# Reading a nanobody interface, change by change

The target is the substrate-binding protein of a LysR family transcriptional regulator from Psychrobacillus soli.

Target sequence: MGGIVNKRHQIEDTSVNLQSLIASGQLEVGLMSMPITNIRLEKETILEEDILLAIPTNHWLASYEEVNLKDCKDEPFIFIKEGNHFRKNTYDLCVQFGFEPKIVFDSININTCQSLVTAGVGISFVPRMVVNEFTISDKPMYLPIKAENINPKREIVMAYKNNRYLSKAARSFINTMKELYY

Starting nanobody: QVQLVESGGGLVQAGGSLRLSCAVSGRNLSTAIVGWFRQAPGKEREFVATISWSKGKTLYADSVKGRFTISRDTAKNMVFLQMNSLKIEDTALYYCAVGKLIAGPDGDDYKVELYWGQGTQVTVSS

Modelled complex:
């Protein structure tokens, strides 16, 4: 019987709650998007993740290799609900490009947002790593966002209490991930 | 959920070769990094080689570079480690491993899922 063990399974939670769990000692380490607001935590950047635009396959943007986000100012947007960093970061990204997005729907679940894009309800932001996990048969198209003076990426960090280290195995895995994805 | 079964270990003379195989079963391997680690008696488990599942990019520990080759067959869900020019110091229990970085349901946090096989013994004799 081949081995399985979900070792080092982290509690899946919001970045704010993860910071509290780490600070209280209930969790040894967390992987999350910036910012880290708890001053008791140390952090280490592991990668910068692209933020992509998901569009319906019959959308006018489908003929492009990348999108200038300001061209989307009049589009209907589907967002993650308020209360997390991704919602705030993507909303602020629109503001940085010069517009407030017209949000026609929001959800707590990113897969629901993607299904609505497929259904033609609107366009949406998606982190690159989530794109690789979609299993729906009729996927959106995904476009990179043109990086003018604005960086359409987010920083993913490993956060931990001071004097705390990952195991050597977990550290080795993270290091190979940094090398292979960067 | 992910299962890993190693094979191909055994006894070999120094300077010889072995090929390790790992059958990987599971879903959502597109962001996975698959690799080999080893543990000699009384030592900590150490990195040997990894390969990104989707892109096929490889990384090797300095101690094995030029002698070992990692590869994968995505159609058969297999990972291989070709070990040439084996040294006595290569004697260890070799583990296949899969690591995944998983985004949370709201896209805001991440976790690492690590899966390990049972290991296959490689013994290099003089």
């Amino acid at each position: 019987m081949g081995g399985i063990v979900n070792k080092r399974h982290q509690i899946e939670d919001t970045s704010v709650n993860l910071q509290s769990l780490i600070a209280s000692g209930q969790l040894e380490v967390g992987l999350m998007s910036m910012p880290i607001t708890n001053i008791r935590l140390e952090k280490e950047t592991i990668l910068e993740e692209d933020i992509l635009l998901a569009i319906p396959t019959n959308h006018w943007l489908a003929s492009y290799e990348e999108v200038n986000l300001k061209d989307c100012k009049d589009e209907p947007f589907i967002f993650i609900k308020e209360g997390n960093h991704f919602r705030k970061n993507t909303y602020d990204l629109c503001v940085q490009f010069g517009f407030e997005p017209k949000i026609v729907f929001d959800s707590i679940n990113i897969n629901t947002c993607q299904s609505l894009v497929t259904a033609g309800v609107g366009i949406s932001f998606v982190p690159r790593m989530v794109v690789n996990e979609f299993t729906i048969s009729d996927k959106p198209m995904y476009l990179p966002i043109k990086a003018e003076n604005i960086n359409p990426k987010r920083e993913i960090v490993m956060a931990y209490k001071n004097n705390r280290y990952l195991s050597k195995a977990a550290r080795s895995f993270i290091n190979t991930m940094k090398e292979l994805y960067y | 959920q992910v299962q890993l079964v190693e094979s191909g270990g055994g006894l070999v003379q120094a300077g010889g070769s072995l090929r390790l195989s790992c059958a990987v079963s599971g879903r959502n391997l597109s962001t996975a990094i698959v690799g080999w680690f080893r543990q000699a008696p009384g030592k900590e488990r150490e990195f040997v080689a990894t390969i990104s599942w989707s892109k096929g990019k490889t990384l090797y520990a300095d101690s094995v570079k030029g002698r070992f080759t990692i590869s994968r067959d995505t159609a058969k869900n297999m990972v291989f480690l070709q070990m040439n020019s084996l040294k006595i110091e290569d004697t260890a229990l070799y583990y296949c491993a899969v690591g995944k970085l998983i985004a949370g349901p709201d896209g805001d946090d991440y976790k690492v899922e690590l899966y390990w096989g049972q290991g296959t013994q490689v013994t290099v004799s003089s």

The structures and the verdicts on them all come from structure prediction; nothing here has been measured.

## Round 1: positions 99, 109, 111 and 112

What happens when four residues of the binder's CDR3 change together: asparagine in place of Gly99, glycine in place of Asp109, leucine in place of Lys111 and isoleucine in place of Val112? Residues are counted straight along each chain. In the starting design, the first running best, Gly99 grazes the target's Phe173, Asp109 packs against Leu18, Lys111 comes near Gln10, and Val112 sits against Leu31 and Phe173.

The set underperforms in silico, so the starting design stays. The model settles on no trustworthy pose, which leaves no new contacts to read. Glycine has no side chain to replace Asp109's contact with Leu18, a possible cost, but the four changes cannot be separated.

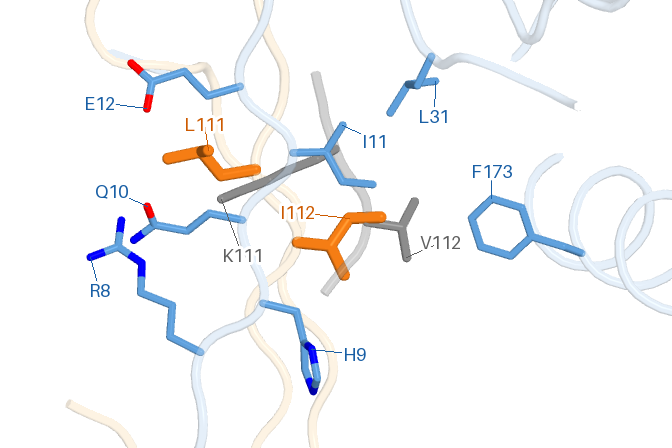
Isoleucine in place of Val112 and leucine in place of Lys111, near target residues Gln10, Leu31 and Phe173 (old side chains gray, new ones orange, target blue). The close-ups each come from a single predicted structure, whose polar contacts are dashed; a bond that most other predictions lack is treated as absent in the text.

## Round 2: positions 32, 99 and 112

Does the starting design respond to leucine in place of Ala32 in CDR1, threonine in place of Gly99 and isoleucine in place of Val112? Ala32 has no steady contact with the target. Gly99 and Val112 are as before, one grazing Phe173 and the other packed on Leu31 and Phe173.

In silico, this trio also underperforms, and none of it is kept. Again there is no reliable pose, so the contacts cannot explain the result.

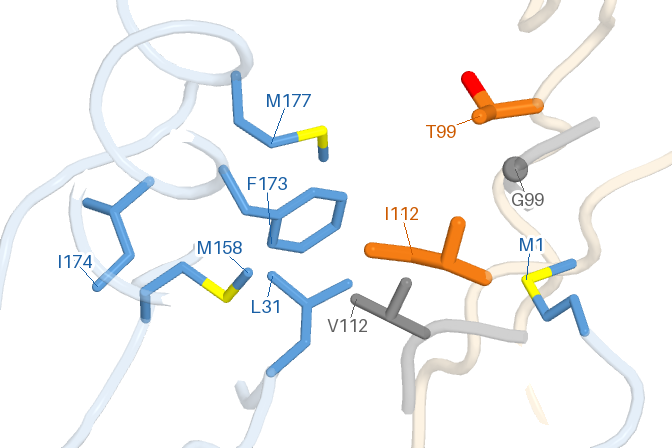
Isoleucine in place of Val112 and threonine in place of Gly99, with target residues Leu31, Phe173, Ile174 and Met177.

## Round 3: positions 27, 51, 99 and 107

How does the starting design take asparagine in place of Arg27 (CDR1), glutamate in place of Ile51 (CDR2), threonine in place of Gly99 and alanine in place of Gly107 (both CDR3)? Arg27 and Ile51 make no steady contact, and Gly99 only grazes Phe173. Gly107 hydrogen-bonds through its backbone to the target's Arg154.

The changed design underperforms by a wide margin in silico, and the starting design remains the running best. No dependable pose comes out. Glutamate puts a charge where a greasy side chain was, which may be costly, but nothing here isolates it.

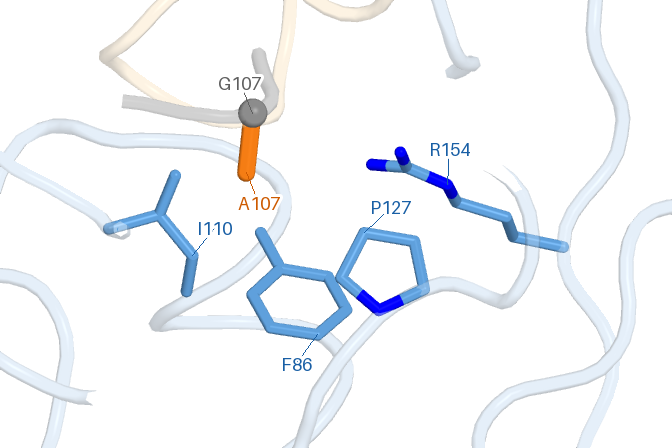
Alanine in place of Gly107, with target residues Phe86, Ile110, Pro127 and Arg154.

## Round 4: positions 33, 57, 103 and 104

What do larger side chains do at four places: arginine for Ile33 in CDR1, phenylalanine for Lys57 in CDR2, and leucine for both Ala103 and Gly104 in CDR3? Ile33 packs on the target's Phe173, Thr176 and Met177. Lys57 brushes Leu180, Ala103 brushes Val130, and Gly104 touches nothing steadily.

This set outperforms the starting design in silico, and by a wide margin. All four changes carry forward. Leu103 now packs on Ile110, Pro127 and Val130, and Leu104 on Asp13, Thr14 and Leu18. Arg33 lies against Met177 and Leu180, while Phe57 finds no steady partner. The pose shifts, and Glu44 loses its salt bridge with Lys168. The likely gain is the nonpolar surface added by the two leucines, though the round does not single them out.

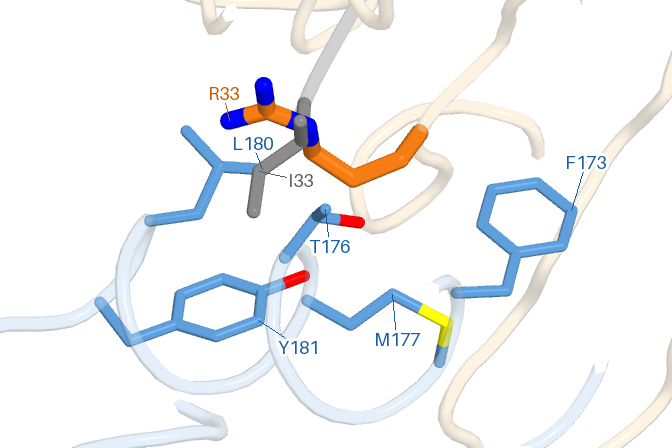
Arginine in place of Ile33, with target residues Phe173, Thr176, Met177 and Leu180.

## Round 5: positions 100, 105 and 112

Can CDR3 take methionine in place of Lys100, glutamine in place of Pro105 and methionine in place of Val112? In the running best, Lys100 skims Met177. Pro105 packs on Asp13 and Asn109 and pairs backbone to backbone with Ile110. Val112 packs on Val29, Gly30, Leu31 and Ile174.

The trio falls far behind the running best in silico and is dropped. Gln105 keeps the backbone pairing and adds a hydrogen bond to Asn109, yet the pose shifts. Met112 now lies against Leu31, Met158, Phe173 and Met177, and the binder's Arg45, Phe47 and Thr50 each lose a packing contact. Methionine's extra length at 112 may disturb the fit, but that is only an inference.

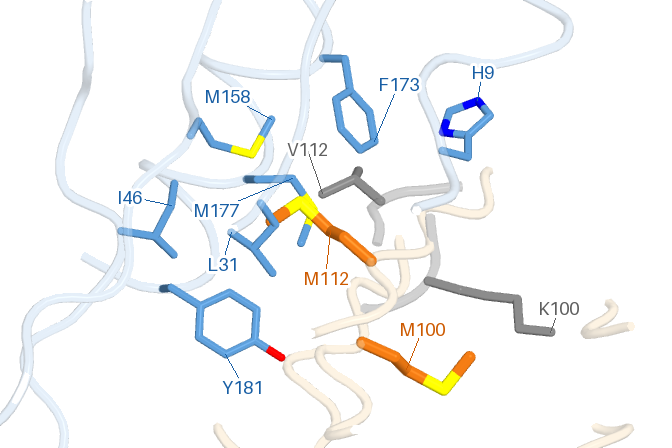
Methionine in place of Val112 and of Lys100, with target residues Leu31, Met158, Phe173 and Met177.

## Round 6: positions 99, 109 and 110

What follows from asparagine in place of Gly99, glycine in place of Asp109 and phenylalanine in place of Tyr110? Gly99 grazes Phe173 and Met177. Asp109 hydrogen-bonds to Ser15 and to the backbone of Ser33, and packs on Ser15 and Met32. Tyr110 hydrogen-bonds to Glu49, pairs backbone to backbone with Leu31, and packs on Leu31, Glu49 and Met129.

Far weaker in silico, the new version underperforms and the running best holds. Asn99 gains contacts with Met177, Leu180 and Tyr181, but Gly109 merely grazes Asp13. Phe110 still packs on Leu31 and Met129, now with Arg154 and Ile156, without the bond to Glu49. The loss of polar groups at 109 and 110 probably matters, in shares that cannot be told apart.

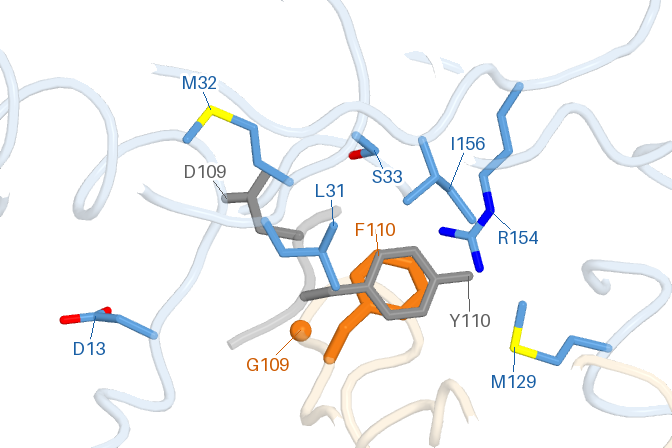
Phenylalanine in place of Tyr110 and glycine in place of Asp109, with target residues Leu31, Ser33, Met129 and Arg154.

## Round 7: positions 55, 101, 108 and 110

Suppose tyrosine replaces both Lys55 (CDR2) and Leu101 (CDR3), glycine replaces Asp108 and glutamine replaces Tyr110: what changes? Lys55 grazes Asn132, and Leu101 packs on Leu31, Met177 and Tyr181. Asp108 hydrogen-bonds to the backbones of His85 and Phe86, packs on Asn84 and His85, and has backbone bonds to Ser33 and Arg154. Tyr110 is anchored to Leu31, Glu49 and Met129.

The result underperforms in silico, and the running best stands. Tyr55 gains a hydrogen bond to Asn132, and Tyr101 gains one to Arg154, but the binder adopts a different pose. Gly108 and Gln110 keep only glancing contacts. Glycine cannot supply the charged side chain that Asp108 used, a plausible part of the loss.

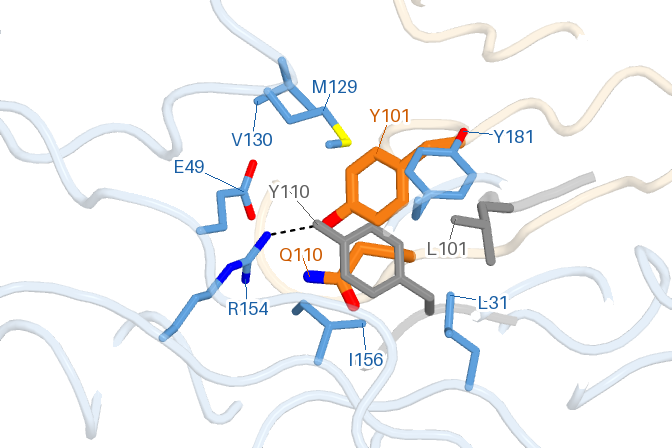
Glutamine in place of Tyr110 and tyrosine in place of Leu101, with target residues Leu31, Glu49, Met129 and Arg154.

## Round 8: positions 59, 106 and 111

How do glutamine in place of Leu59 (CDR2), leucine in place of Asp106 and leucine in place of Lys111 (both CDR3) compare with what they replace? Leu59 packs on Thr176. Asp106 only grazes residues around Ser15, Asn84 and Ile108. Lys111 packs on Leu18 and Leu27.

Together they outperform the running best in silico, and all three carry forward. Gln59 keeps Thr176 and adds a hydrogen bond to Glu179. Leu106 packs on Ile11, Thr14 and Ile108, and Leu111 stays on Leu27. Asp109 regains Leu18, while Leu104 and Pro105 let go of Asp13. A nonpolar side chain beside Ile11 and Ile108 is a reasonable explanation, though not an isolated one.

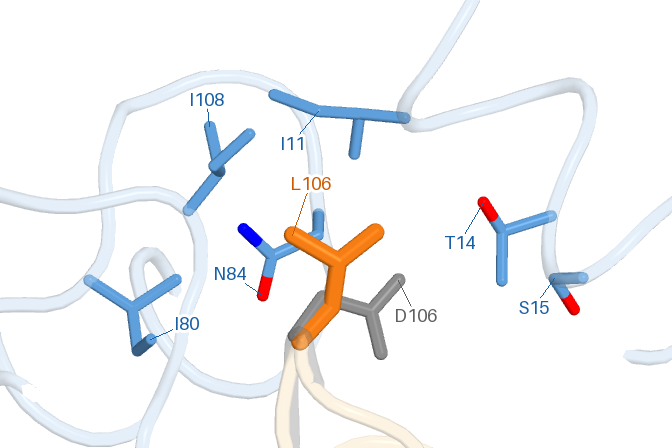
Leucine in place of Asp106, with target residues Ile11, Thr14, Asn84 and Ile108.

## Round 9: positions 103, 106, 109 and 114

Do asparagine for Leu103, arginine for Leu106, methionine for Asp109 and methionine for Leu114 suit CDR3? Leu103 packs on Ile110, Pro127 and Val130; Leu106 on Ile11, Thr14 and Ile108; Leu114 on Ala170 and Phe173. Asp109 hydrogen-bonds to Ser15 and the backbone of Ser33, and packs on Leu18 and Met32.

By a wide margin, the altered design underperforms in silico, and nothing is kept. Asn103 holds Val130 but loses Ile110 and Pro127. Arg106 moves to Glu12, and Met109 keeps its packing but not its hydrogen bonds. Met114 still packs well. Polar groups replacing two nonpolar side chains, and the reverse at 109, fit the loss.

## Round 10: positions 103, 106 and 108

What if asparagine takes the place of both Leu103 and Asp108, and tyrosine the place of Leu106? Leu103 and Leu106 make the nonpolar contacts described in round 9. Asp108 hydrogen-bonds to the backbones of His85 and Phe86 and pairs with Ser33 through its own backbone.

The swap leaves the design far behind in silico, so the running best is unchanged. Asn103 barely reaches Glu133, and Tyr106 keeps only Ile108. Asn108 bonds to Asn84 instead, and its backbone turns from Ser33 to Arg154. Asparagine is close to aspartate in size but carries no charge, which may be why it does not hold the same partners.

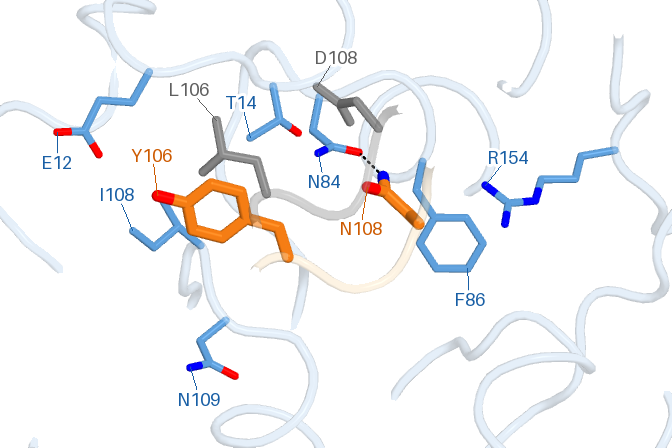
Asparagine in place of Asp108 and tyrosine in place of Leu106, with the old binder laid onto the new pose and target residues Asn84, Phe86, Ile108 and Arg154.

## Round 11: positions 50, 97, 106 and 110

How does the running best respond to serine in place of Thr50 (CDR2), leucine in place of Ala97, threonine in place of Leu106 and glutamine in place of Tyr110? Thr50 and Ala97 both pack on Phe173. Leu106 rests on Ile11, Thr14 and Ile108, and Tyr110 on Leu31, Glu49 and Met129, with its bond to Glu49.

It responds badly: the variant underperforms by a large margin in silico and is set aside. Ser50 and Leu97 both turn to Leu180. Thr106 has only a backbone bond to Asn84, and Gln110 keeps Leu31 but loses Glu49 and Met129. Glutamine lacks tyrosine's aromatic ring, a likely contributor.

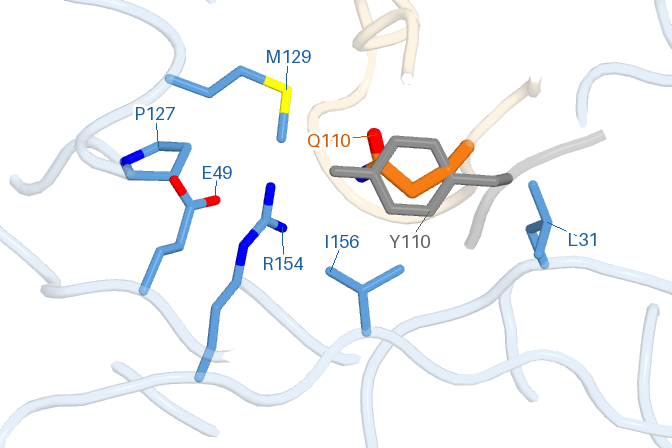
Glutamine in place of Tyr110, with target residues Leu31, Glu49, Met129 and Ile156.

## Round 12: positions 50, 103, 107 and 108

Is there room for isoleucine in place of Thr50, arginine in place of Leu103, tyrosine in place of Gly107 and glycine in place of Asp108? Thr50 packs on Phe173, Leu103 on Ile110, Pro127 and Val130. Gly107 offers its backbone to Arg154, and Asp108 holds the His85 and Phe86 backbones.

In silico the combination underperforms heavily, and the running best stays. Ile50 adds Thr176 to its packing, and Tyr107 reaches Ile80, Phe86, Ile110 and Pro127 and bonds to Gln114. But Arg103 has only Glu133, and Gly108 only a backbone bond to Arg154. New contacts at 107 evidently do not make up for what goes elsewhere.

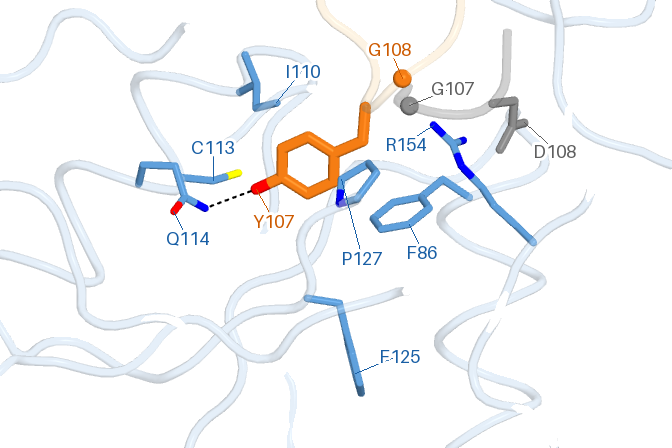
Tyrosine in place of Gly107 and glycine in place of Asp108, with target residues Phe86, Ile110, Gln114 and Arg154.

## Round 13: positions 50, 101, 105 and 110

What becomes of the interface with glutamate in place of Thr50, phenylalanine in place of Leu101, leucine in place of Pro105 and lysine in place of Tyr110? Thr50 packs on Phe173, and Leu101 on Leu31 and Met177. Pro105 packs on Asn109 and pairs with the backbone of Ile110, and Tyr110 keeps its Leu31, Glu49 and Met129 contacts.

The variant underperforms by a wide margin in silico, with no credible pose, and is not kept. Charged side chains at 50 and 110, where the old residues met nonpolar ones, are one possible cause.

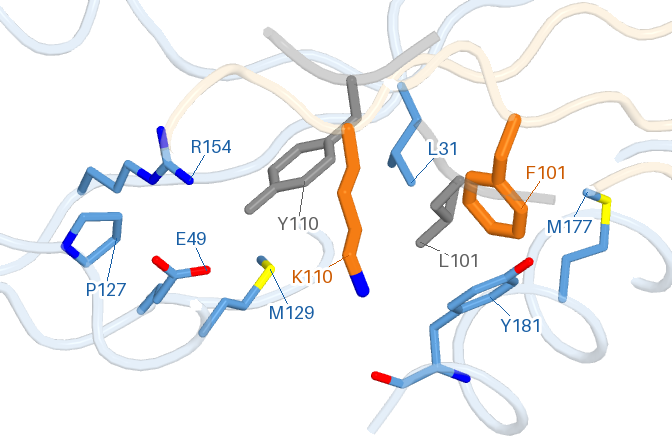
Lysine in place of Tyr110 and phenylalanine in place of Leu101, with target residues Leu31, Glu49, Met129 and Met177.

## Round 14: positions 30, 97, 106 and 110

Would glycine in place of Ser30 (CDR1), tryptophan in place of Ala97, valine in place of Leu106 and isoleucine in place of Tyr110 serve as well? Ser30 grazes Glu133, and Ala97 packs on Phe173. Leu106 and Tyr110 have the same partners as in round 11.

They do not: this version underperforms greatly in silico, and the model loses any convincing pose. Isoleucine is nonpolar but cannot hydrogen-bond to Glu49 through its side chain, and tryptophan is far bulkier than alanine. Either could contribute.

## Round 15: positions 104, 107, 109 and 110

And valine in place of Leu104, serine in place of Gly107, threonine in place of Asp109 and leucine in place of Tyr110? Leu104 lightly touches Thr14, Leu18 and Ile110, and Gly107 has its backbone bond to Arg154. Asp109 bonds to Ser15 and the Ser33 backbone, and Tyr110 to Glu49.

Once more the changed design underperforms by a wide margin in silico, without a usable pose, and the running best remains. Asp109's charge and Tyr110's polar ring both disappear here, which may explain the drop.

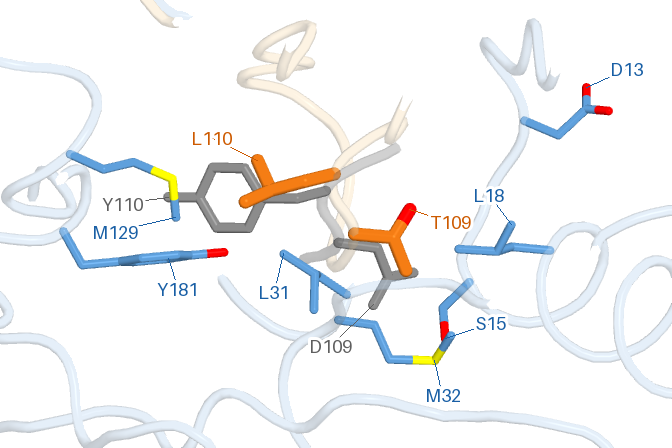
Leucine in place of Tyr110 and threonine in place of Asp109, with target residues Ser15, Leu18, Leu31 and Met129.

## Round 16: positions 99, 108, 111 and 112

Do bulkier side chains help CDR3: phenylalanine for Gly99, tyrosine for Asp108, tyrosine for Leu111 and isoleucine for Val112? Gly99 grazes Phe173 and Met177, and Asp108 bonds to the His85 and Phe86 backbones. Leu111 packs on Leu27, and Val112 on Val29, Gly30, Leu31 and Ile174.

In silico the set underperforms by far, and none is retained. Phe99 packs on Phe173, Ile174 and Met177, Tyr111 keeps Leu27, and Ile112 keeps most of its partners. Tyr108, however, packs on Ile80, Phe86, Ile110 and Pro127 and gives up the aspartate's bonds. That exchange is the most visible loss, though the pose shifts as well.

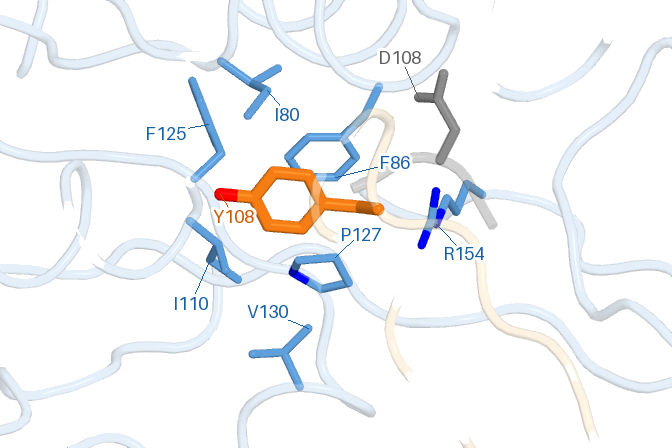
Tyrosine in place of Asp108, with target residues Ile80, Phe86, Ile110 and Pro127.

## Round 17: positions 59, 99, 101 and 106

What do leucine in place of Gln59, leucine in place of Gly99, tryptophan in place of Leu101 and aspartate in place of Leu106 bring? Gln59 packs on Thr176 and bonds to Glu179, and Gly99 grazes Phe173 and Met177. Leu101 packs on Leu31 and Met177, and Leu106 on Ile11, Thr14 and Ile108.

The new design outperforms the running best in silico, and all four changes carry forward. Leu99 packs on Phe173, Ile174 and Met177. Trp101 packs on Met129 and Met177 and bonds to the backbone of Met129. Asp106 bonds to Ser15, side chain and backbone, while Leu59 trades its hydrogen bond for packing on Thr176 and Glu179. Leucine's nonpolar fit at 99 is a likely help, but credit belongs to the set.

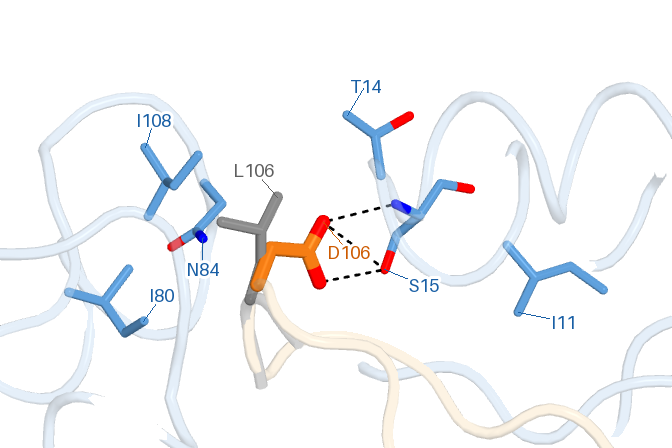
Aspartate in place of Leu106, with target residues Ile11, Thr14, Ser15 and Asn84.

## Round 18: positions 99, 105, 106 and 108

Can the running best absorb glutamine in place of Leu99, tyrosine in place of Pro105, phenylalanine in place of Asp106 and glutamine in place of Asp108? Leu99 packs on Phe173, Ile174 and Met177. Pro105 packs on Glu12 and Asn109 and pairs with Ile110. Asp106 bonds to Ser15, and Asp108 to the His85 and Phe86 backbones.

The variant underperforms by a wide margin in silico, so the running best stands. Gln99 keeps only Phe173, and Tyr105 has only light contacts. Phe106 packs on Ile11, Glu12, Asp13 and Ile108, while Gln108 moves to Ile80, Phe86 and Ile110. Two negative charges are lost, and with them the bonds they made, which probably counts.

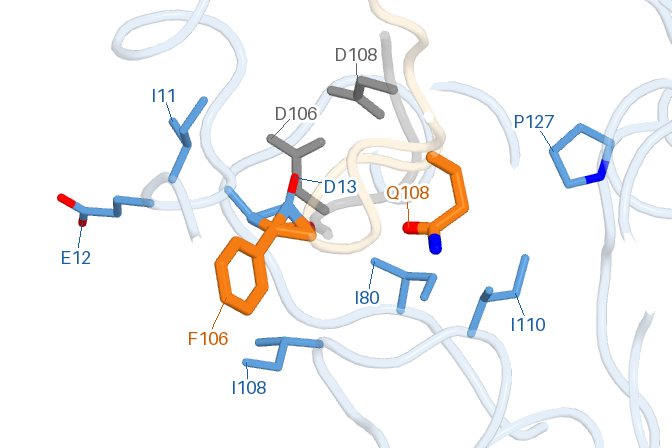
Glutamine in place of Asp108 and phenylalanine in place of Asp106, with the old binder laid onto the new pose and target residues Ile11, Asp13, Ile80 and Ile110.

## The overall best

The best design is the one from round 17, which far outperforms the starting design in silico. It differs from the start at positions 33, 57, 99, 101, 103, 104 and 111; positions 59 and 106 have returned to their original leucine and aspartate.

Final sequence: QVQLVESGGGLVQAGGSLRLSCAVSGRNLSTARVGWFRQAPGKEREFVATISWSKGFTLYADSVKGRFTISRDTAKNMVFLQMNSLKIEDTALYYCAVLKWILLPDGDDYLVELYWGQGTQVTVSS

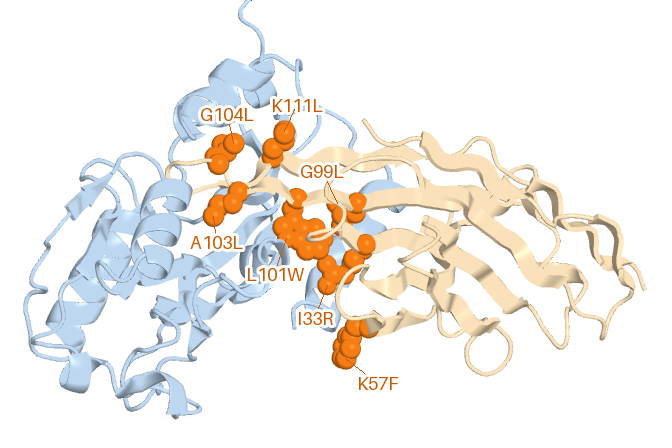
The whole final complex, with the target pale blue, the binder pale orange and the side chains that differ from the start shown as orange spheres.

## What this target wants from a binder

The predictions favor a CDR3 that mixes nonpolar packing with a few well-placed polar groups. Position 103 favors leucine, against the target's Ile110, Pro127 and Val130; asparagine and arginine there appear only in losing sets. Position 99 does best with leucine beside Phe173, Ile174 and Met177. Phenylalanine made the same contacts in a losing set, so its own effect is open. Tryptophan at 101 and leucine at 104 and 111 also belong to the best design.

Positions 108 and 109 favor aspartate, which reaches the backbones of His85 and Phe86 from 108, and Ser15 and the backbone of Ser33 from 109. Position 110 favors tyrosine, which combines packing on Leu31 and Met129 with a hydrogen bond to Glu49. Every replacement tried at these three positions falls behind, though always alongside other changes.

Some positions are more forgiving. Both leucine and aspartate at 106, and both leucine and glutamine at 59, occur in sets that move ahead. The safer course is to keep Pro105, Gly107 and Val112, since no set that alters them does well, and to avoid trading the aspartates for neutral side chains or Leu103 for polar ones. Because changes always came in groups, these are leanings to test one at a time, and whether the final design truly binds is still unknown.